Client: Which surface of the target does my minibinder cover? The target is an immunity MXAN-0049 protein domain-containing protein from Gammaproteobacteria.

Target sequence: MKGVIRTFMPVPREGFELCHPRDPSAFEVVNSLVDGNPRSGSWVPLGVQIVNSEYGKHLHVSNAPWMTAGCLVFDQRALDKIGSVLLSAGELLPLDCSERNVWAFNPTAVLPCLDEASSSVLRTDSGRIFHVSKYSMKEDVVAGHLLYKCDAFRVSPVFMNQGFIDAWHSADLAGLEFDQVWSNE

Starting binder: KRTLKSRIRIYEKYGKIPEELLKKLKEAAKEKDADKLAQKLLDIVEEEGEKAAGYFDPNLILKDFED

The two are predicted to dock like this:
């Protein structure tokens, strides 16, 4: 019997903390550091900072302070609660942060998962996907993957299945929302 | 919802990104149409090089316009 499959994309929750490279020019490379190639054996922590104020307003603590959709960052509480789930799907790479312990997530699965003929995409001159306005995923490729990236993107977000969404909420973690971008229903 | 505009304001505060790129991002952020914004951001990446895409999240463009 065929199960329901859903794909989600992470979205930063308004009013919650951000995590930025201490040197802003490092935004140019952060997504390439978490591109699915194994890095834990040679990793040098990137310097980062927690942004907890915006326009004079205090930002709430995030267990995944937002950097980019392709480079998710998790704090100690997230690791304590769902670190085993994250490690089943990739590497946790320590960042150099004075405020608290945080890690970048490097997913193991980089999949040929977008059904490009059924999706609406904007491409770079090189043919890599820049932006998707309508998602269609390949059901047989994404099945069973908690967190993954798509190989066709210039810079892929971290896609997630329902199992990850459930684990995040069951752990009572804060700071992310999730946008369902596709389902086989 | 305000991911591009929020990033621009942070970049202005810290002043450590290429000045020409910041200028282009500020101009693009004035765009009210999602398809036109997506195309403007792509044009910036093609002009400045693919590294420029690290300064914004193209996959969040639709979120800025869902309100």
């Amino acid at each position: 019997m065929k199960g329901v499959i859903r794909t989600f994309m992470p979205v930063p929750r308004e009013g919650f903390e951000l995590c930025h490279p201490r040197d802003p020019s490092a935004f140019e490379v952060v997504n390439s550091l978490v591109d699915g190639n194994p890095r834990s054996g040679s990793w040098v922590p990137l310097g980062v900072q927690i942004v907890n104020s915006e326009y004079g307003k205090h930002l709430h603590v995030s267990n995944a302070p937002w950097m980019t959709a392709g480079c998710l960052v998790f704090d100690q509480r997230a690791l304590d609660k769902i670190g085993s789930v994250l490690l089943s799907a990739g590497e946790l790479l320590p960042l150099d942060c004075s405020e608290r312990n945080v890690w970048a997530f490097n997913p193991t699965a980089v999949l040929p998962c977008l059904d490009e003929a059924s999706s609406s995409v904007l491409r770079t001159d090189s043919g890599r996907i820049f932006h998707v306005s309508k998602y269609s995923m390949k059901e047989d490729v994404v099945a069973g993957h908690l967190l993954y990236k798509c190989d066709a993107f210039r810079v892929s977000p971290v896609f997630m299945n329902q199992g990850f969404i459930d684990a995040w909420h069951s752990a009572d973690l804060a700071g992310l929302e999730f946008d369902q971008v596709w389902s086989n229903e | 919802k305000r991911t591009l505009k929020s990033r621009i304001r942070i970049y202005e505060k810290y002043g450590k990104i290429p000045e020409e790129l910041l200028k282009k991002l500020k101009e693009a952020a004035k765009e009210k149409d999602a398809d036109k914004l997506a195309q403007k951001l792509l044009d910036i990446v093609e002009e400045e090089g693919e590294k420029a895409a690290g300064y914004f999240d193209p996959n969040l463009i639709l979120k800025d316009f869902e309100d």

Consultant: It spans the target's strands around V11 and F130, the helix bearing F27, and loops carrying E54, W66 and R154. Every structure and outcome here is a computed forecast, with nothing measured at the bench.

Client: What does R2N/Y14W/E46Y do to the binder?

Consultant: It is predicted to be severely damaging. Originally, binder R2 grazes target E14, Y14 rests on target P24, and E46 contacts target T124 and D125. The variant has no reliable placement, so its contacts cannot explain the loss.

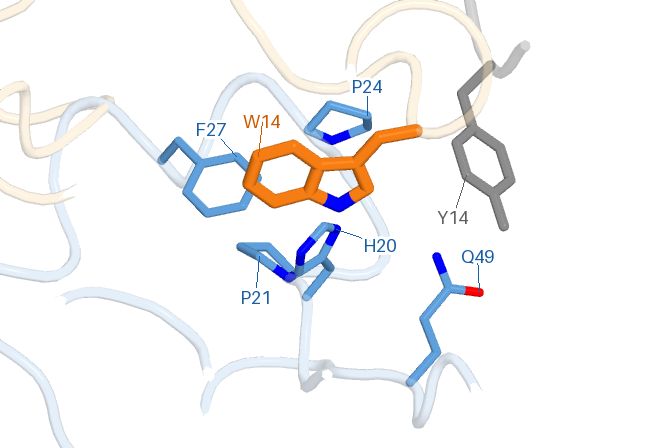
Y14W, overlaid on the earlier pose near target H20, P24 and F27, with the old side chain gray, the new one orange and target residues blue. Each close-up shows one of several predicted models, with close polar atoms joined by dashes; the discussion ignores those that don't recur across predictions.

Client: And L41Q/L42D/E46D?

Consultant: The modelled interface deteriorates sharply, leaving no dependable pose. Both binder leucines lie against target F130, and L42 also covers L122, R123 and T124. Polar replacements probably suit this greasy patch poorly, while D46 retains a negative charge that target D125 could repel.

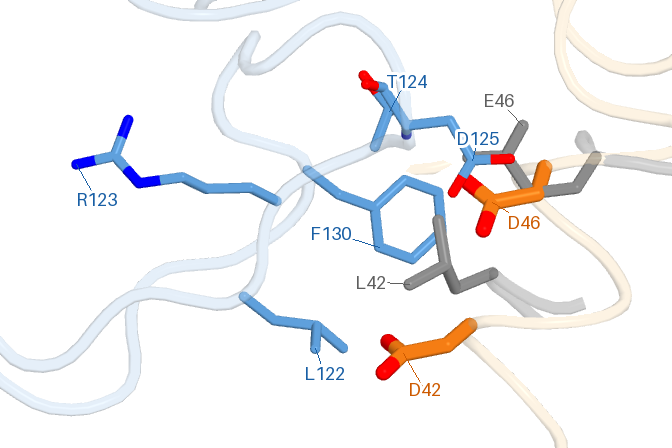
L42D and E46D, overlaid on the earlier pose beside target L122, T124, D125 and F130.

Client: How does E46D/P58Y/K63T fare?

Consultant: This step is predicted to be damaging. Binder D46 loses the glutamate's packing and hydrogen bond but stays near the like charge of target D125. T63 gives up a salt bridge to target D179, while Y58 still meets target F130. Either loss could matter.

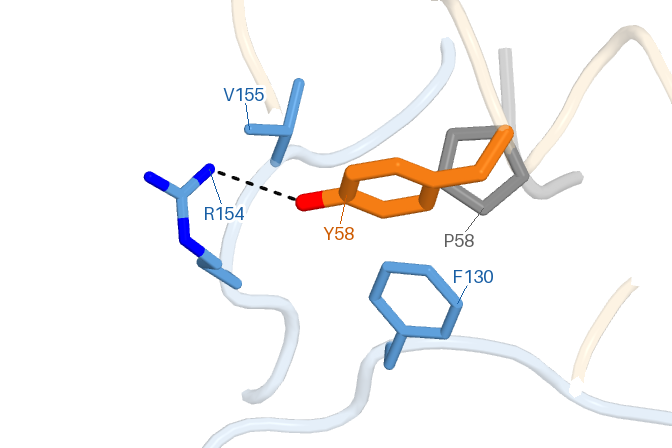
P58Y with target F130, R154 and V155.

Client: What about R2Q/Y14D/E50K?

Consultant: The modelled interface deteriorates, and the binder sits differently. Its Q2 gains a hydrogen bond to target E54, but D14 leaves target P24 and K50 loses the salt bridge to target R154. A lysine facing an arginine is plausibly unfavorable.

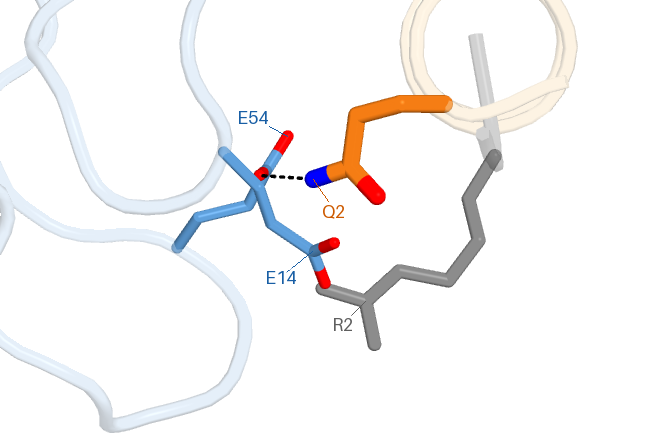
R2Q with target E14 and E54.

Client: What happens with R2Y/E46M/K51E?

Consultant: The modelled interface improves, making this the current lead. Binder Y2, in the opening loop, lays its ring on target P12. M46, in helix 3, keeps contact with target T124 and removes the like charge beside D125. E51 only brushes target E28, where lysine packed. New packing and less repulsion may help, but the credit cannot be divided.

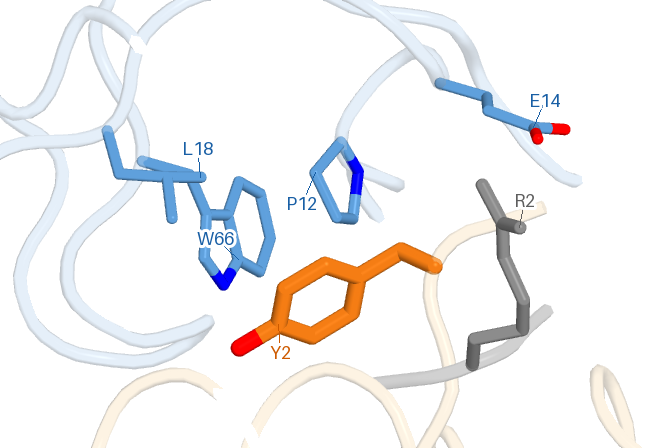
R2Y with target P12, E14, L18 and W66.

Client: On that background, G54E/L60V/F65Q?

Consultant: It is predicted to be damaging. Binder E54 forms a salt bridge with target R154, V60 adds target P12 to its W66 contact, and position 65 still has no steady partner. However, the pose shifts and binder K1, I10 and I61 each lose a contact, perhaps outweighing the gains.

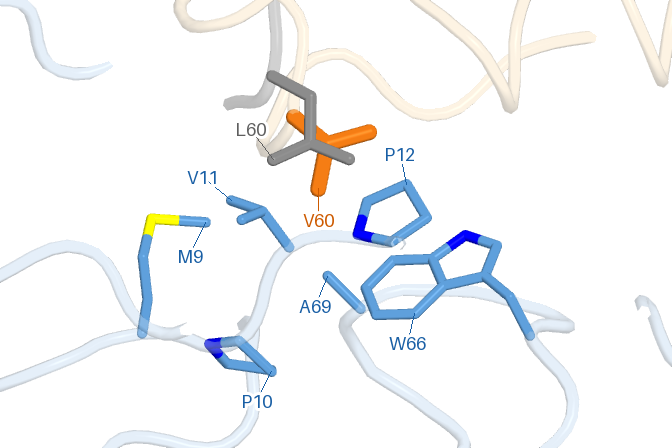
L60V with target M9, V11, P12 and W66.

Client: And Y2F/D57L/P58Y/E66S?

Consultant: Heavy damage is predicted. Binder F2 keeps target P12, Y58 spreads over target T124, F130 and R154, and S66 reaches target M9. But L57 cannot make aspartate's hydrogen bond to the target A69 backbone, and the shifted binder loses its E50 salt bridge. The extra packing does not appear to compensate.

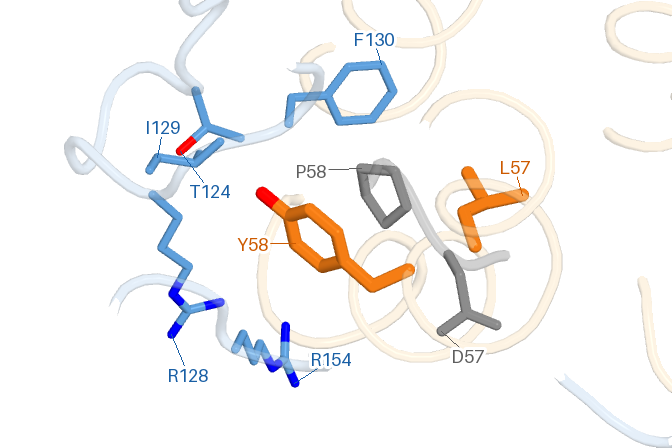
P58Y and D57L near target T124, F130 and R154, with the old binder overlaid on the new pose.

Client: What comes of S6A/D57E/L60F/E66T?

Consultant: The modelled interface deteriorates. Binder A6 loses the hydrogen bond to target E54, F60 leaves target W66, and T66 has no steady contact. The longer E57 trades the target A69 backbone for salt bridges with R128 and R154, while binder E50 loses its own as the pose shifts.

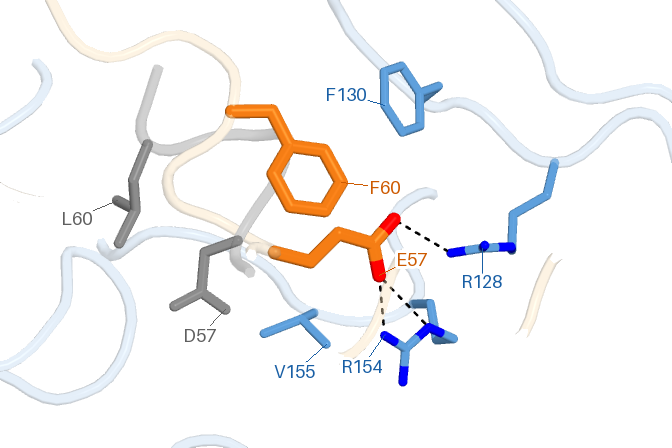
D57E and L60F near target R128, F130 and R154, with the old binder overlaid on the new pose.

Client: How about Y11F/K16E/L60V/D64S?

Consultant: This combination is predicted to be advantageous and becomes the current lead. Binder F11 keeps the aromatic contact with target F27. E16 still rests on target P24 and adds packing and a hydrogen bond with H20. V60 moves from target W66 to the hydrophobic M9 and V11, while binder D57 now packs against W66. Position 64 remains without a steady partner. L60V also appeared in a losing step, so its value may depend on its companions.

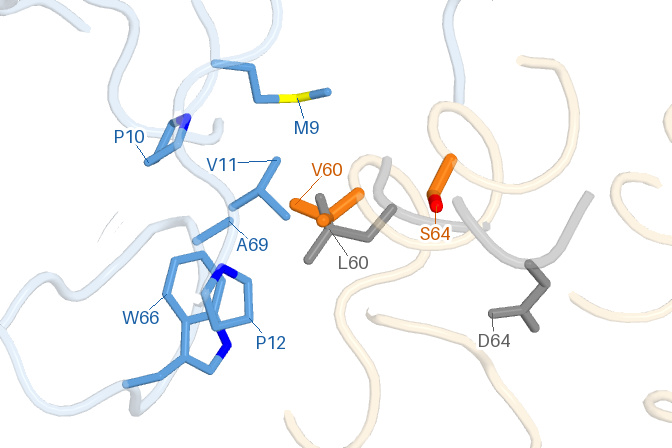
L60V and D64S with target M9, V11 and W66.

Client: From there, R7Q/E16N/M46L/D57V?

Consultant: The modelled interface deteriorates greatly, and the pose changes. Binder Q7 and N16 both lose hydrogen bonds to target H20, and Q7 also loses the one to the M67 backbone. V57 gives up those to target W66 and A69, and L46 keeps target D125 but not T124. These polar links probably help hold the binder in position.

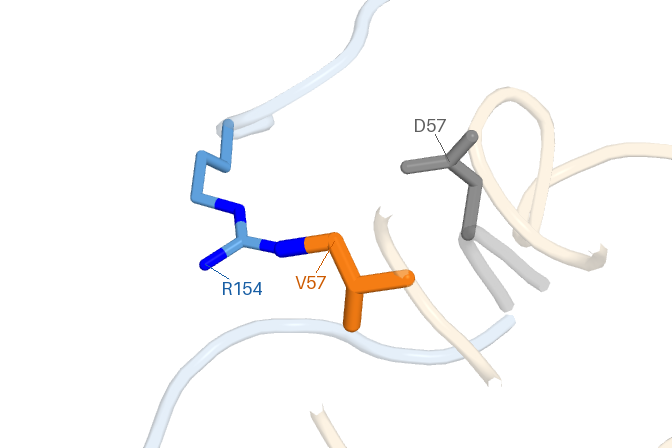
D57V near target R154, with the old binder overlaid on the new pose.

Client: What does Q39M/L42M/M46I do?

Consultant: It is predicted to be damaging. Binder M39 settles more fully against target L122, but M42 loses target R123 and I46 loses T124. Binder E16 also lets go of target H20. Since the replacements are all hydrophobic, shape seems to matter along helix 3.

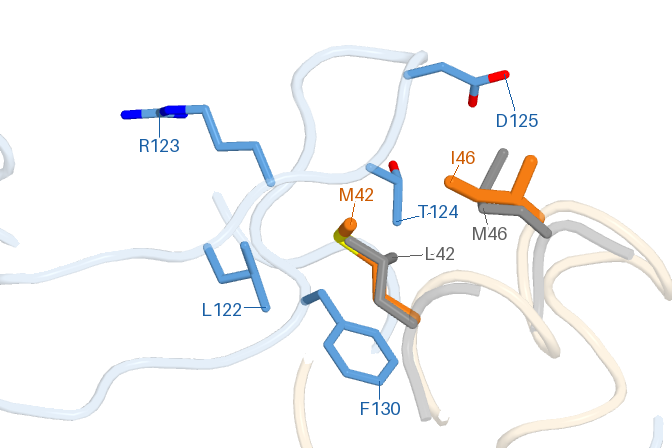
L42M and M46I with target L122, R123, T124, D125 and F130.

Client: And E16A/E50D/P58K/L62I?

Consultant: The prediction is strongly damaging. Binder A16 keeps target P24 but loses H20. The shorter D50 retains its salt bridge to target R154, yet loses a backbone hydrogen bond to it and the packing on T124. K58 adds hydrogen bonds to the target backbone, and I62 still meets target H131. Keeping the charge pair is apparently not enough in this combination.

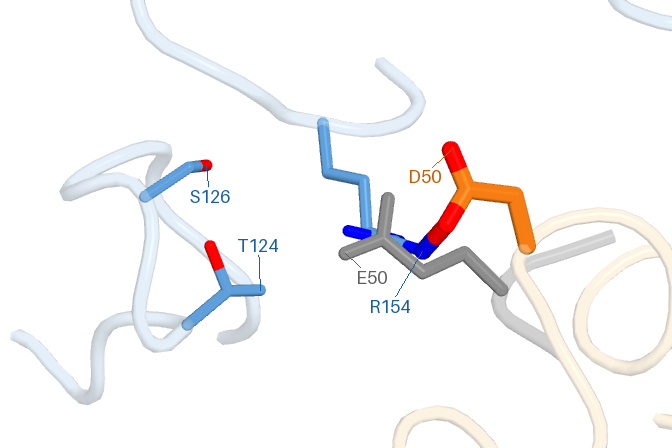
E50D with target T124, S126 and R154.

Client: How does Y14D/L42A/V45I/Y55F turn out?

Consultant: The modelled interface deteriorates drastically, with no trustworthy pose. In the current lead, binder Y14 contacts target V51 and S53, L42 and V45 cover target F130, and Y55 hydrogen-bonds to target E28. Smaller side chains at 14 and 42 would likely sacrifice packing, and F55 lacks the hydroxyl.

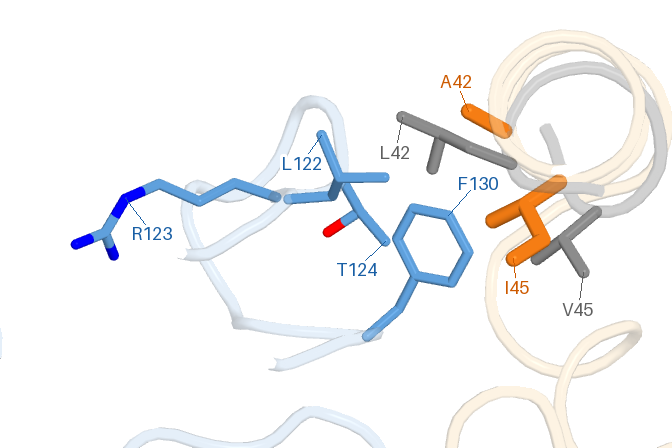
L42A and V45I with target L122, R123, T124 and F130.

Client: What about R7M/E50H/K63A?

Consultant: Severe damage is predicted, and the binder's placement is uncertain. Methionine cannot supply binder R7's hydrogen bonds to target H20 and M67. Histidine lacks E50's negative charge for target R154, and alanine is probably too short for K63's packing on target M9 and V181.

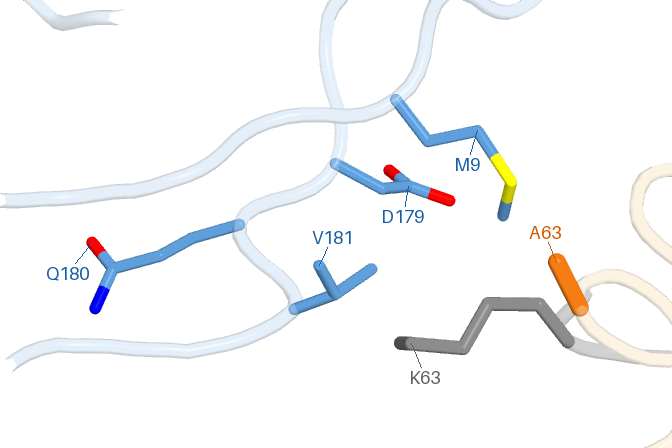
K63A, overlaid on the earlier pose near target M9, D179 and V181.

Client: And V45I/A53K/Y55F/V60L?

Consultant: The modelled interface deteriorates steeply, without a credible pose. Binder A53 grazes target R154, so lysine there might be repelled. I45 and L60 add bulk where valines meet target F130 and M9/V11, and F55 again removes the hydroxyl near target E28. No single cause stands out.

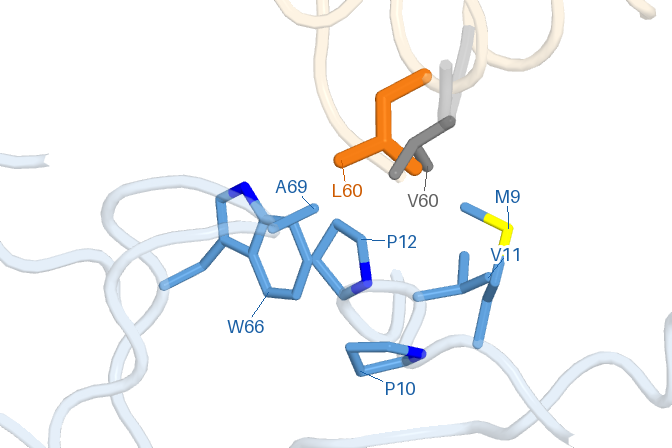
V60L with target M9, V11, P12 and W66.

Client: What is the outcome of Y2F/R9L/L42G/D57N?

Consultant: It is predicted to be highly damaging, and no convincing pose emerges. F2 lacks the hydroxyl that binder Y2 offers target W66, L9 replaces an arginine lying on target Y55, and G42 removes the side chain covering target L122 and F130. N57 neutralizes the aspartate bonded to target W66 and A69. Any could contribute.

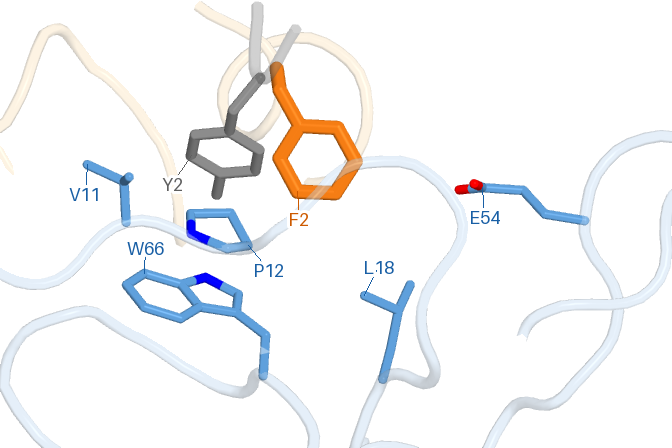
Y2F with target P12, L18, E54 and W66.

Client: And Y2F/P18Y/E50R/D57N?

Consultant: A large deterioration is predicted, again with no settled pose. F2 and N57 alter both of the binder's hydrogen-bond partners for target W66, and R50 would bring a positive charge toward target R154. Binder P18 has no steady target contact, so contacts say little about its replacement.

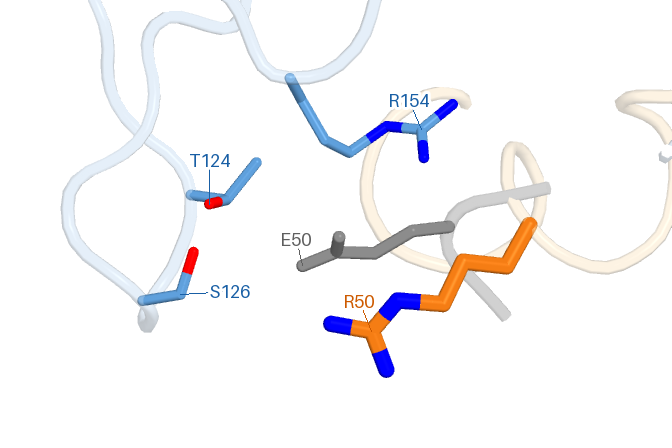
E50R, overlaid on the earlier pose near target T124, S126 and R154.

Client: Which design comes out best overall?

Consultant: The one carrying R2Y/E46M/K51E and Y11F/K16E/L60V/D64S. Its modelled interface is confident and far better than the starting one.

Final sequence: KYTLKSRIRIFEKYGEIPEELLKKLKEAAKEKDADKLAQKLLDIVMEEGEEAAGYFDPNVILKSFED

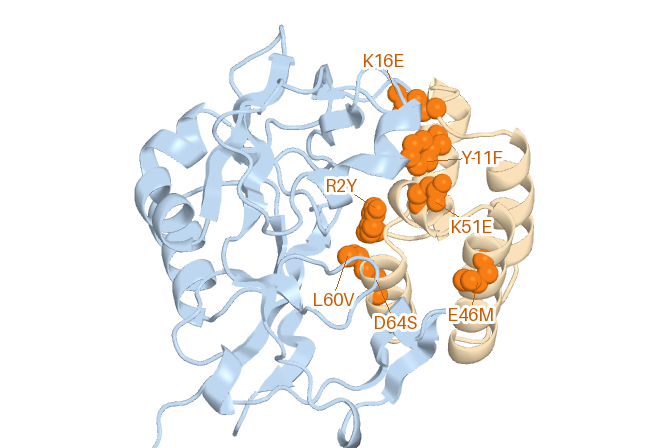
The whole final complex, with the target pale blue, the binder pale orange and side chains that differ from the start as orange spheres.

Client: So what does this target want from a binder?

Consultant: Mutations came in groups, so individual preferences are inferences. The predictions favor hydrophobic cover of target F130 and its neighbors by binder L41, L42, V45 and P58, with uncharged M46 beside target D125. They favor aromatic binder residues too: Y2 on target P12, F11 and Y55 on F27, and Y14 on V51. A compact binder V60 appears to suit target M9 and V11.

Around that packing, they favor binder R7 and E16 hydrogen-bonding to target H20, binder D57 to target W66 and A69, and binder E50 pairing with target R154. They disfavor combinations that shrink binder L42 or make it polar, replace D57, strip the hydroxyl from Y2 or Y55, or put positive charge opposite target R154.